The starting design was a 93-residue minibinder that had no well-defined position on its target, an arsenate reductase from Bacteroidota. Every structure and every effect on binding described here was computed rather than measured.

Target sequence: MKKIYYLKSCNTCMRIIKEINPSPDFIIQNLKVEPLTVEQLDALYKFTNSYEALFNKRAKLYKEMGLGNNNLQEQDYKYYLLQHYTYLKRPVIVIDKSVFIGNSKKVVASVIAHIAQLN

Starting binder: RRRRARLARVDARDIPPGVSVRIQLIDLIYRYADSPDEDRKAEVEAHLPVLAARGGEELRALAPEVVRRARRRLGLSPEFEEEFRRILERHAR

The predicted pose of the binder on its target:
């Protein structure tokens, strides 16, 4: 399975998707239109074994609610990941048994290298 | 003017039991403060009995600190703090 979770309104996501130039067999999901399901989150959790690893601590809501001062546990992260699209790190790219999370240059380079090995 | 991002409606009975009382209380305060409409107020007031049933003594012990910190963080009026505290006292027995 080849899948990208992203926000179409996110310029950084769009730039990254252009740069990786995914083949037509990638399924692309805009989280603002099609929210993350419990089943999809469970699948992502199997890669990371951590909800916190998927969680975007730069989200405006996270800062406004002061959640960083409250020692969140894994079930708290799971709860919020399902509440609003802004809480998931973006993009999240799944290629078979590999997952690539976030927008750092290192992550993007890793995705490109991985895709090149598939050909 | 910017509006705060709006959290999805949540039935309190659907919140996993592993979500801490502290986090649920912060969530309720934010939801109440975020949207002053009657639907959101009703949602919060329906949520509190469920939270109290899960950890009423913990809720009562935590509430003064949590409400005060949230009021300051969100720039809310002292009237909000008093109103929310009265709601908590009604349900956290």
């Amino acid at each position: 399975m080849k899948k990208i979770y992203y926000l179409k309104s996110c310029n950084t996501c769009m730039r990254i998707i252009k740069e990786i130039n995914p083949s037509p067999d990638f399924i692309i999901q805009n989280l603002k239109v099609e929210p993350l399901t419990v089943e999809q989150l469970d699948a992502l959790y199997k890669f990371t074994n951590s909800y916190e690893a998927l969680f975007n601590k730069r989200a405006k809501l996270y800062k406004e609610m002061g959640l960083g001062n409250n020692n969140l546990q894994e079930q708290d992260y799971k709860y919020y990941l399902l509440q609003h699209y802004t809480y998931l790190k973006r993009p999240v790219i799944v290629i078979d048994k590999s997952v690539f999370i976030g927008n750092s240059k290192k992550v993007v380079a890793s995705v490109i290298a991985h895709i090149a090995q598939l050909n | 003017r910017r509006r705060r991002a709006r959290l999805a409606r949540v039935d309190a009975r659907d919140i996993p039991p592993g979500v801490s009382v502290r986090i649920q209380l912060i969530d309720l305060i934010y939801r109440y403060a975020d949207s002053p409409d009657e639907d959101r107020k009703a949602e919060v007031e329906a949520h509190l009995p469920v939270l109290a049933a899960r950890g009423g003594e913990e809720l009562r012990a935590l509430a003064p600190e949590v409400v005060r910190r949230a009021r300051r963080r969100l720039g809310l009026s002292p009237e909000f703090e008093e109103e929310f505290r009265r709601i908590l006292e009604r349900h956290a027995r």

Each step made substitutions in the incumbent, the best binder up to that point.

The first step made Ile23Tyr/Asp27Ile in the binder, and predicted binding went down. Both sites lay in helix 1, which gained an aromatic ring and lost a negative charge. Neither design could be placed reliably on the target, so contacts could not explain the difference.

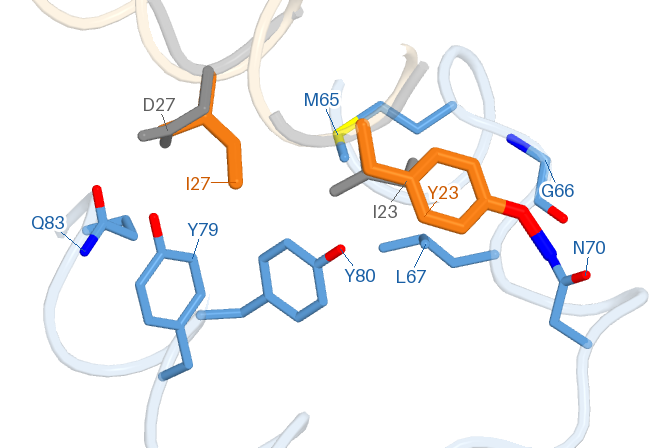
Ile23Tyr/Asp27Ile, with the old binder laid onto the new pose, old side chains in gray, new ones in orange, and target residues including Met65, Tyr79 and Tyr80 in blue. Dashes in these pictures mark polar contacts in a single prediction; the description keeps to bonds found in a majority of the models.

The Leu74Phe mutant looked like a step backward in predicted binding. Exchanging a branched aliphatic side chain in helix 3 for a larger aromatic one left the pose unresolved, and the starting design was retained.

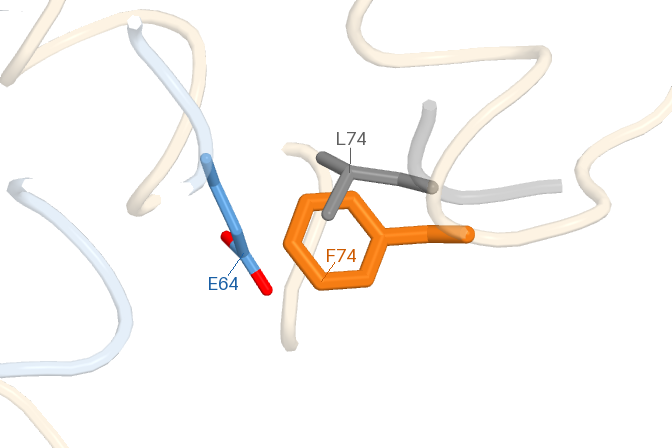
Leu74Phe near target Glu64, with the old binder laid onto the new pose.

The Arg22Leu/Asp27Tyr variant was expected to bind more weakly than the incumbent. Two charged residues in helix 1 became bulky and more hydrophobic, but no dependable binding mode emerged to show why the pair fared worse.

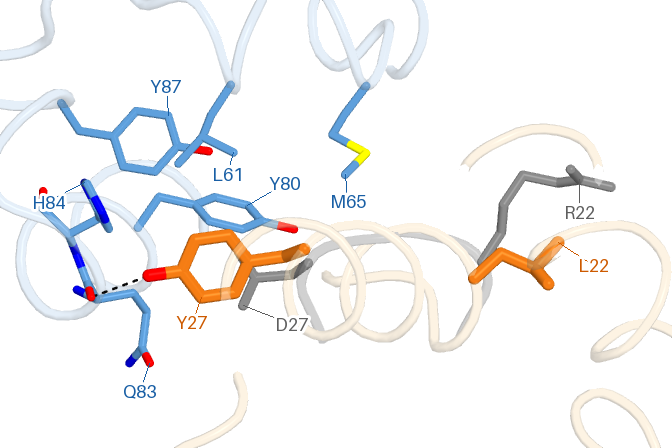
Arg22Leu/Asp27Tyr with target Leu61, Met65, Tyr80 and Gln83, the old binder overlaid on the new pose.

Asp27Gly/Arg31Lys came next, and computed affinity improved greatly. The binder now took up a defined pose, with Gly27 of helix 1 grazing target Leu61 and Tyr80, and Lys31 lightly touching target Gln83. Such slight contacts suggested that the benefit came from removing something unfavorable, perhaps a carboxylate facing a largely hydrophobic patch, although the two substitutions were not tested separately. This variant became the incumbent.

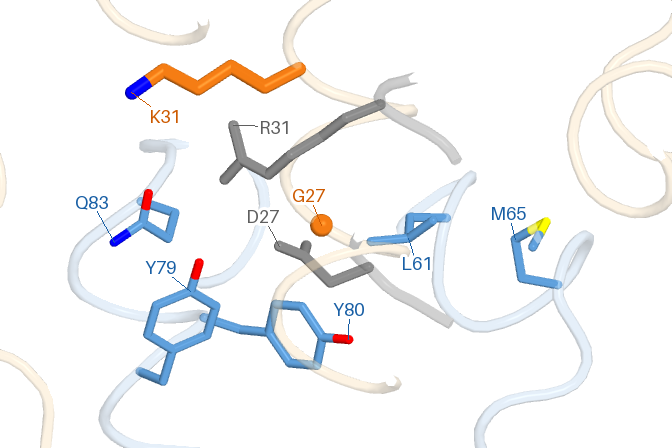
Asp27Gly/Arg31Lys facing target Leu61, Met65, Tyr79, Tyr80 and Gln83.

In the Arg6Asn/Gly18Ser variant, modelled recognition of the target was far poorer. Both sites were in loops. Asn6 brushed target Pro35, where Arg6 had made no lasting contact, and Ser18 skimmed target Gln75 and Asp76 as the glycine had. The pose shifted, however, and binder Pro16, Tyr30 and Arg73 lost their packing against target Lys78, Lys60 and Met65, respectively, which may account for the decline.

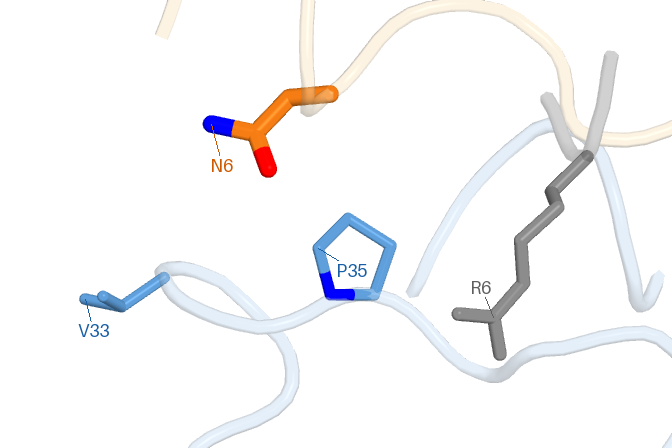
Arg6Asn near target Val33 and Pro35, with the old binder laid onto the new pose.

The Gln24Val mutant was predicted to bind far less avidly than the incumbent. Gln24, in helix 1, had rested against target Tyr79, and with the shorter, branched valine the binder no longer had a reliable pose. The substitution was discarded at this step.

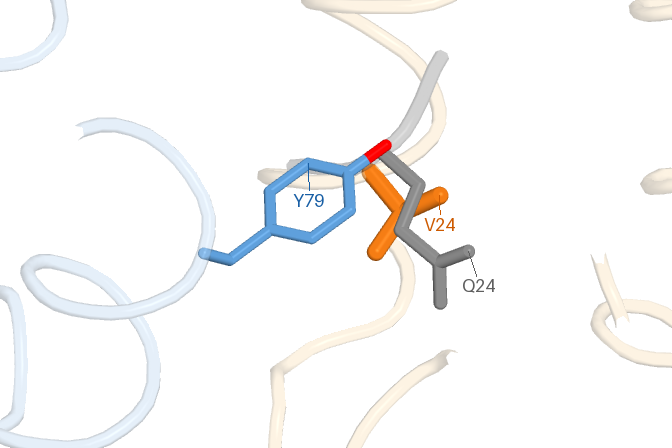
Gln24Val beside target Tyr79.

When Ile23Pro was made, predicted binding fell sharply. Ile23 had packed against target Leu72, Asp76 and Tyr80, and its backbone had formed a hydrogen bond to that tyrosine. The variant could not be placed with confidence. Proline lacks an amide hydrogen and has less reach than isoleucine, so it may have disturbed both helix 1 and its packing.

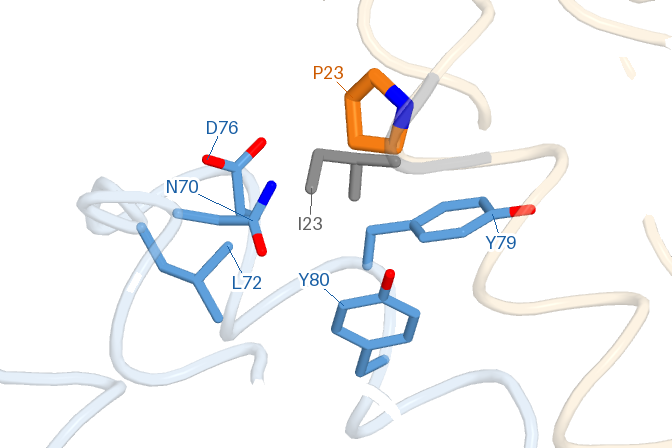
Ile23Pro laid onto the earlier pose, among target Asn70, Leu72, Asp76, Tyr79 and Tyr80.

The Gly27Ser mutant looked like a large setback in computed binding. Gly27 had sat just within reach of target Leu61 and Tyr80, and the defined pose disappeared with serine. A polar hydroxyl may have been poorly accommodated against these mostly nonpolar side chains.

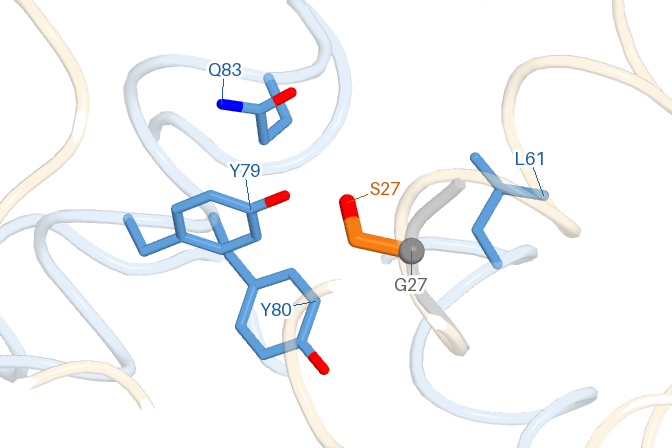
Gly27Ser with target Leu61, Tyr79, Tyr80 and Gln83.

The Val19Ala/Arg73Leu variant was expected to show much weaker binding than the incumbent. Loop residue Val19 had lain against target Gln75 and Tyr79, while Arg73 in helix 3 had contacted target Met65 and hydrogen-bonded to the backbone of target Glu64. Alanine offers less surface, and a leucine side chain cannot donate a hydrogen bond. Either change could explain why no settled pose remained.

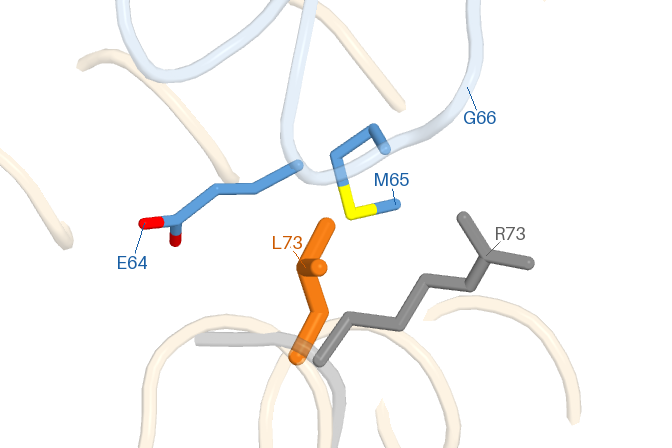
Arg73Leu laid onto the earlier pose, beside target Glu64, Met65 and Gly66.

With Asp34Glu/Leu74Asp, computed affinity worsened markedly. Loop residue Asp34 had only brushed target His84, whereas Leu74 in helix 3 had packed against target Glu64. The variant had no dependable pose. Repulsion between the new Asp74 and that glutamate was a plausible cause, though it was not isolated.

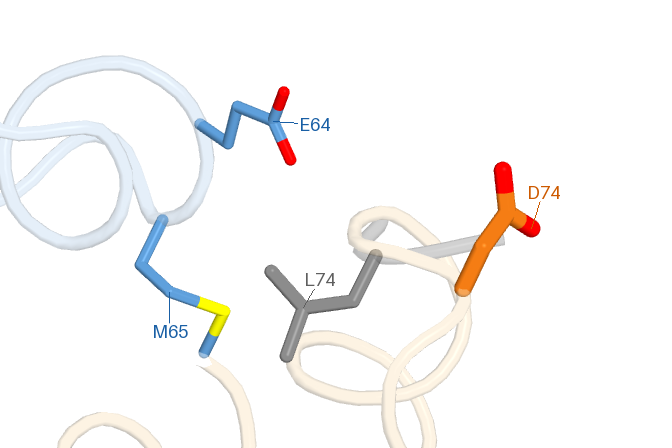
Leu74Asp laid onto the earlier pose, near target Glu64 and Met65.

In the Asp34Asn variant, predicted recognition was much poorer. The neutral amide lost the light contact with target His84, and the binder moved. Its Tyr30 gained packing against target Glu64 and Met65, its Leu74 switched from target Glu64 to Met65, and its Ile26 left target Leu61. This mixed exchange did not readily explain so large a drop.

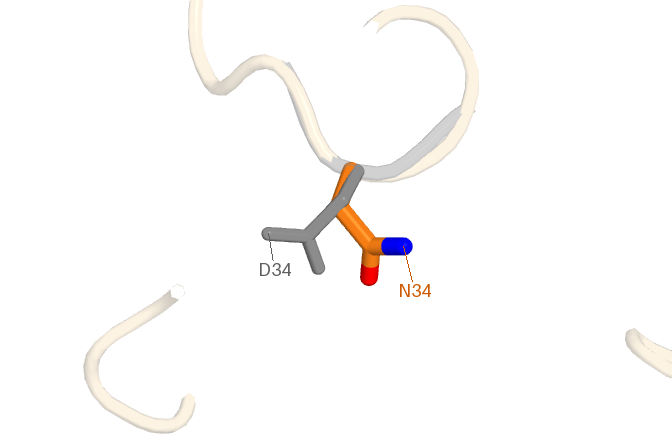
Asp34Asn with the old binder laid onto the new pose and no target residue near enough to draw.

The Ile23Asp/Arg73Val mutant was predicted to bind much less tightly than the incumbent. It put a charge where Ile23 had met target Leu72, Asp76 and Tyr80, and removed the arginine that had reached target Glu64 and Met65. The pose became uncertain, possibly because a carboxylate suited neither the hydrophobic residues nor the nearby acid, though losing the arginine could also have contributed.

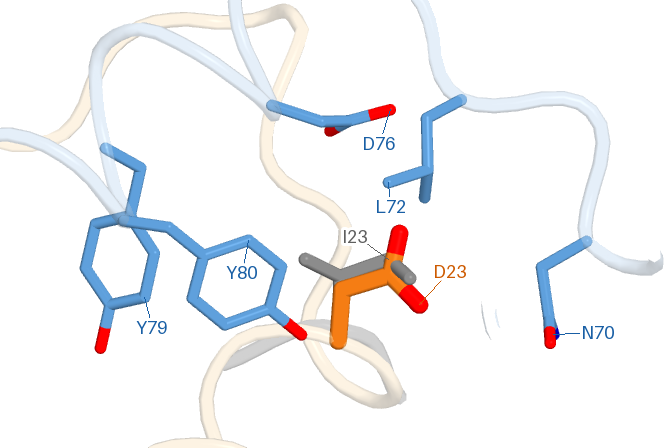
Ile23Asp laid onto the earlier pose, with target Leu72, Asp76 and Tyr80.

Making Pro17Ala/Ile23Tyr sent predicted binding steeply down. Loop residue Pro17 had only grazed target Gln75, whereas Ile23 had been seated against target Leu72, Asp76 and Tyr80. No clear pose survived. The tyrosine may have been too bulky for that site, or the loop may have loosened without its proline. The Asp27Gly/Arg31Lys design remained the incumbent.

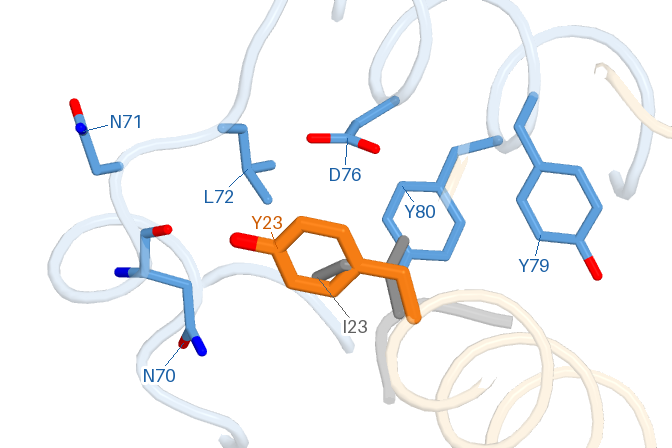
Ile23Tyr laid onto the earlier pose, with target Asn70, Leu72, Asp76 and Tyr80.

The Gln24Val/Pro49Ala mutant looked like a large improvement in predicted binding. Val24 packed against target Tyr79 as the glutamine had, and position 49 in helix 2 made no consistent target contact before or after. The pose shifted: binder Ala5 met target Leu61, and binder Ala8 gained packing and a backbone-to-backbone hydrogen bond with target Gln83. Meanwhile binder Ile15, Ile26 and Tyr30 lost contact with target Tyr79, Leu61 and Lys60, respectively.

Because Gln24Val alone had fared badly on the same incumbent, Pro49Ala made the difference, either by itself or in combination with the valine. Replacing a helical proline may have regularized helix 2 and altered how the binding face was presented. Both substitutions were carried forward.

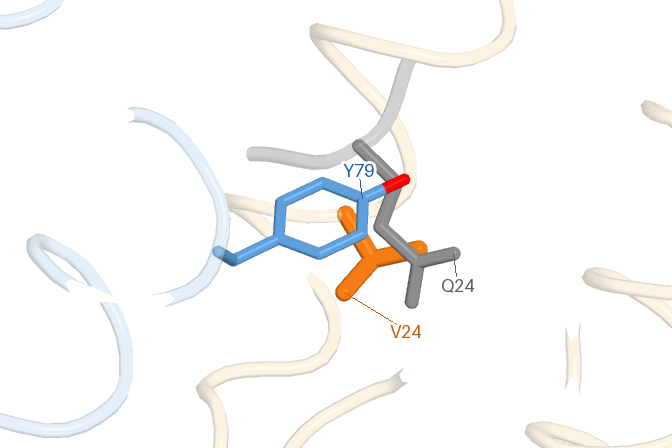
Gln24Val next to target Tyr79.

The Asp14Ser variant was expected to bind more weakly than the new incumbent. Loop residue Asp14 had packed against target Val38, but the smaller serine only skimmed target Val38 and Leu82. The contacts of binder Ala5 and Ala8 with target Leu61 and Gln83 also disappeared, suggesting that Asp14 helped position the N-terminal loop.

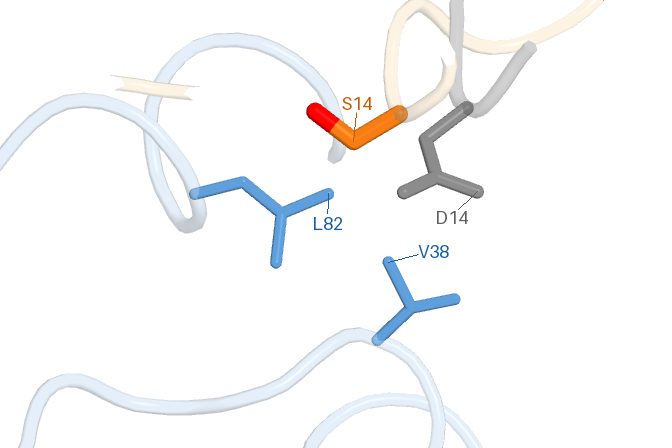
Asp14Ser near target Val38 and Leu82.

Gly27Ala followed, and computed affinity improved. The backbone hydrogen bond from position 27 to target Tyr80 persisted, and the new methyl group allowed packing against target Tyr79 and Tyr80. Binder Ile15 and His47 also came to rest on target Tyr79, although binder Ala8 lost its packing against target Gln83. A small, nonpolar, helix-favoring residue appeared to suit this aromatic surface, and the variant became the incumbent.

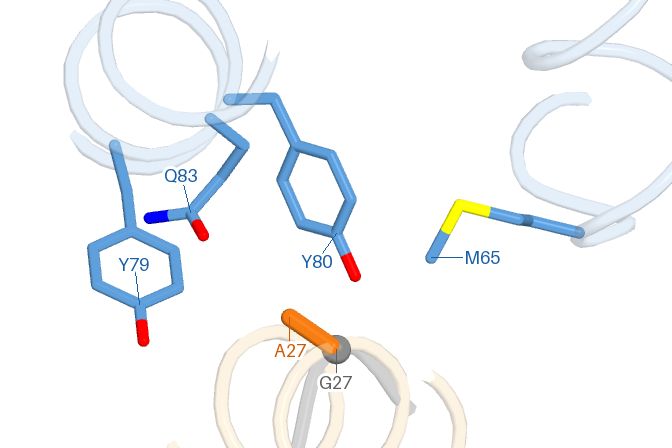
Gly27Ala with target Met65, Tyr79, Tyr80 and Gln83.

In the Ala27Ile/Tyr30Met variant, modelled recognition was poorer. In helix 1, Ile27 reached target Met65 and Gln83 as well as Tyr79 and Tyr80, but lost its backbone hydrogen bond to the latter. Met30 stayed against target Leu61 and Met65 while giving up the tyrosine's packing and hydrogen bond with target Glu64. Binder Ile23 also lost its contact with target Asn70 and its hydrogen bond to target Tyr80. The wider packing at position 27 apparently did not offset these losses.

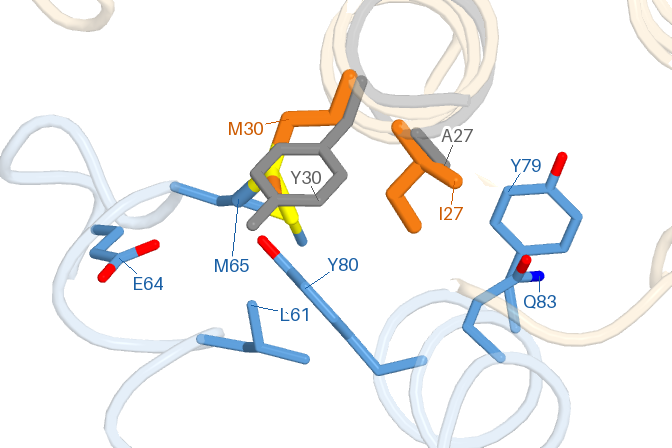
Ala27Ile/Tyr30Met with target Leu61, Glu64, Met65, Tyr79, Tyr80 and Gln83.

The Val10Phe/Arg73His mutant was predicted to bind far less avidly than the incumbent. Loop residue Phe10 kept the valine's contacts with target Leu82 and Gln83 and added target Tyr79. In helix 3, His73 traded packing against target Met65 and Gly66 for a hydrogen bond to the backbone of target Glu64. The backbone of binder Gly18 gained a hydrogen bond to target Gln75, but binder Ala5, Leu7 and Ala8 lost their respective contacts with target Leu61, His84 and Gln83. The phenyl ring may have displaced the N-terminal loop, although neither substitution was tested alone.

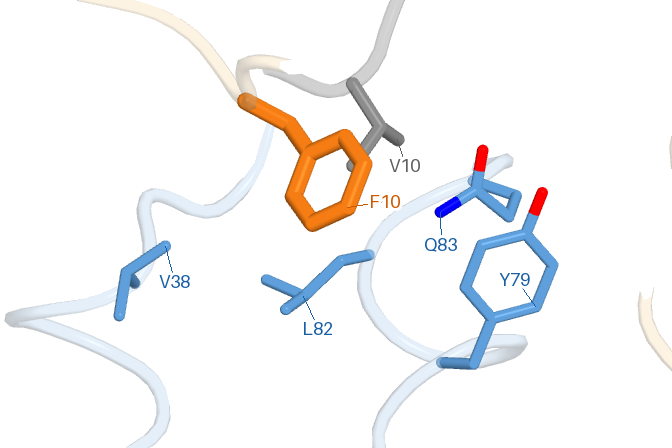
Val10Phe with target Val38, Tyr79, Leu82 and Gln83.

The best design overall carried Gln24Val/Asp27Ala/Arg31Lys/Pro49Ala. It had a confidently modelled interface and was predicted to bind far better than the starting design.

Final binder: RRRRARLARVDARDIPPGVSVRIVLIALIYKYADSPDEDRKAEVEAHLAVLAARGGEELRALAPEVVRRARRRLGLSPEFEEEFRRILERHAR

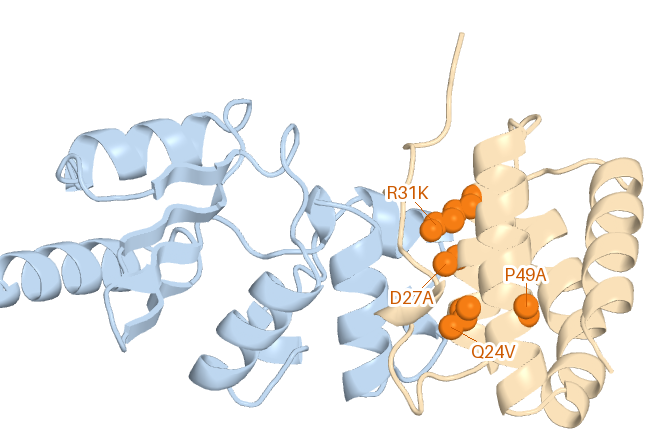
The whole final complex, with the target in pale blue, the binder in pale orange, and the side chains that differ from the start as orange spheres.

The predictions favored a binder that laid nonpolar side chains around target Tyr79 and Tyr80. In helix 1, Ile23, Val24 and Ala27 supplied that packing, and the backbones of Ile23 and Ala27 hydrogen-bonded to target Tyr80. Binder Ile15, Pro16, Val19 and His47 further enclosed target Tyr79. Position 23 did best as isoleucine. Position 27 did best as alanine, followed by glycine, and the poor result with serine suggested that a small side chain also needed to be nonpolar.

On one flank, the favored design covered target Met65 with Ile26, the long side chain of Arg73, and Tyr30, an aromatic residue that also hydrogen-bonded to target Glu64. On the other, its Lys31 hydrogen-bonded to target Gln83, while its N-terminal loop brought the aliphatic Leu7, Ala8 and Val10 to target residues Leu82 through His84, and Asp14 to target Val38. Away from the interface, alanine was preferred to proline at binder position 49, at least alongside Val24.

The predictions disfavored proline at binder position 23, serine at 14 or 27, asparagine at 34, and Val24 while Pro49 remained. With less certainty, because the evidence came from paired substitutions, they also argued against charge or bulk at positions 23 and 27, an aromatic ring at 10, an acid at 74 beside target Glu64, and replacing binder Tyr30 or Arg73.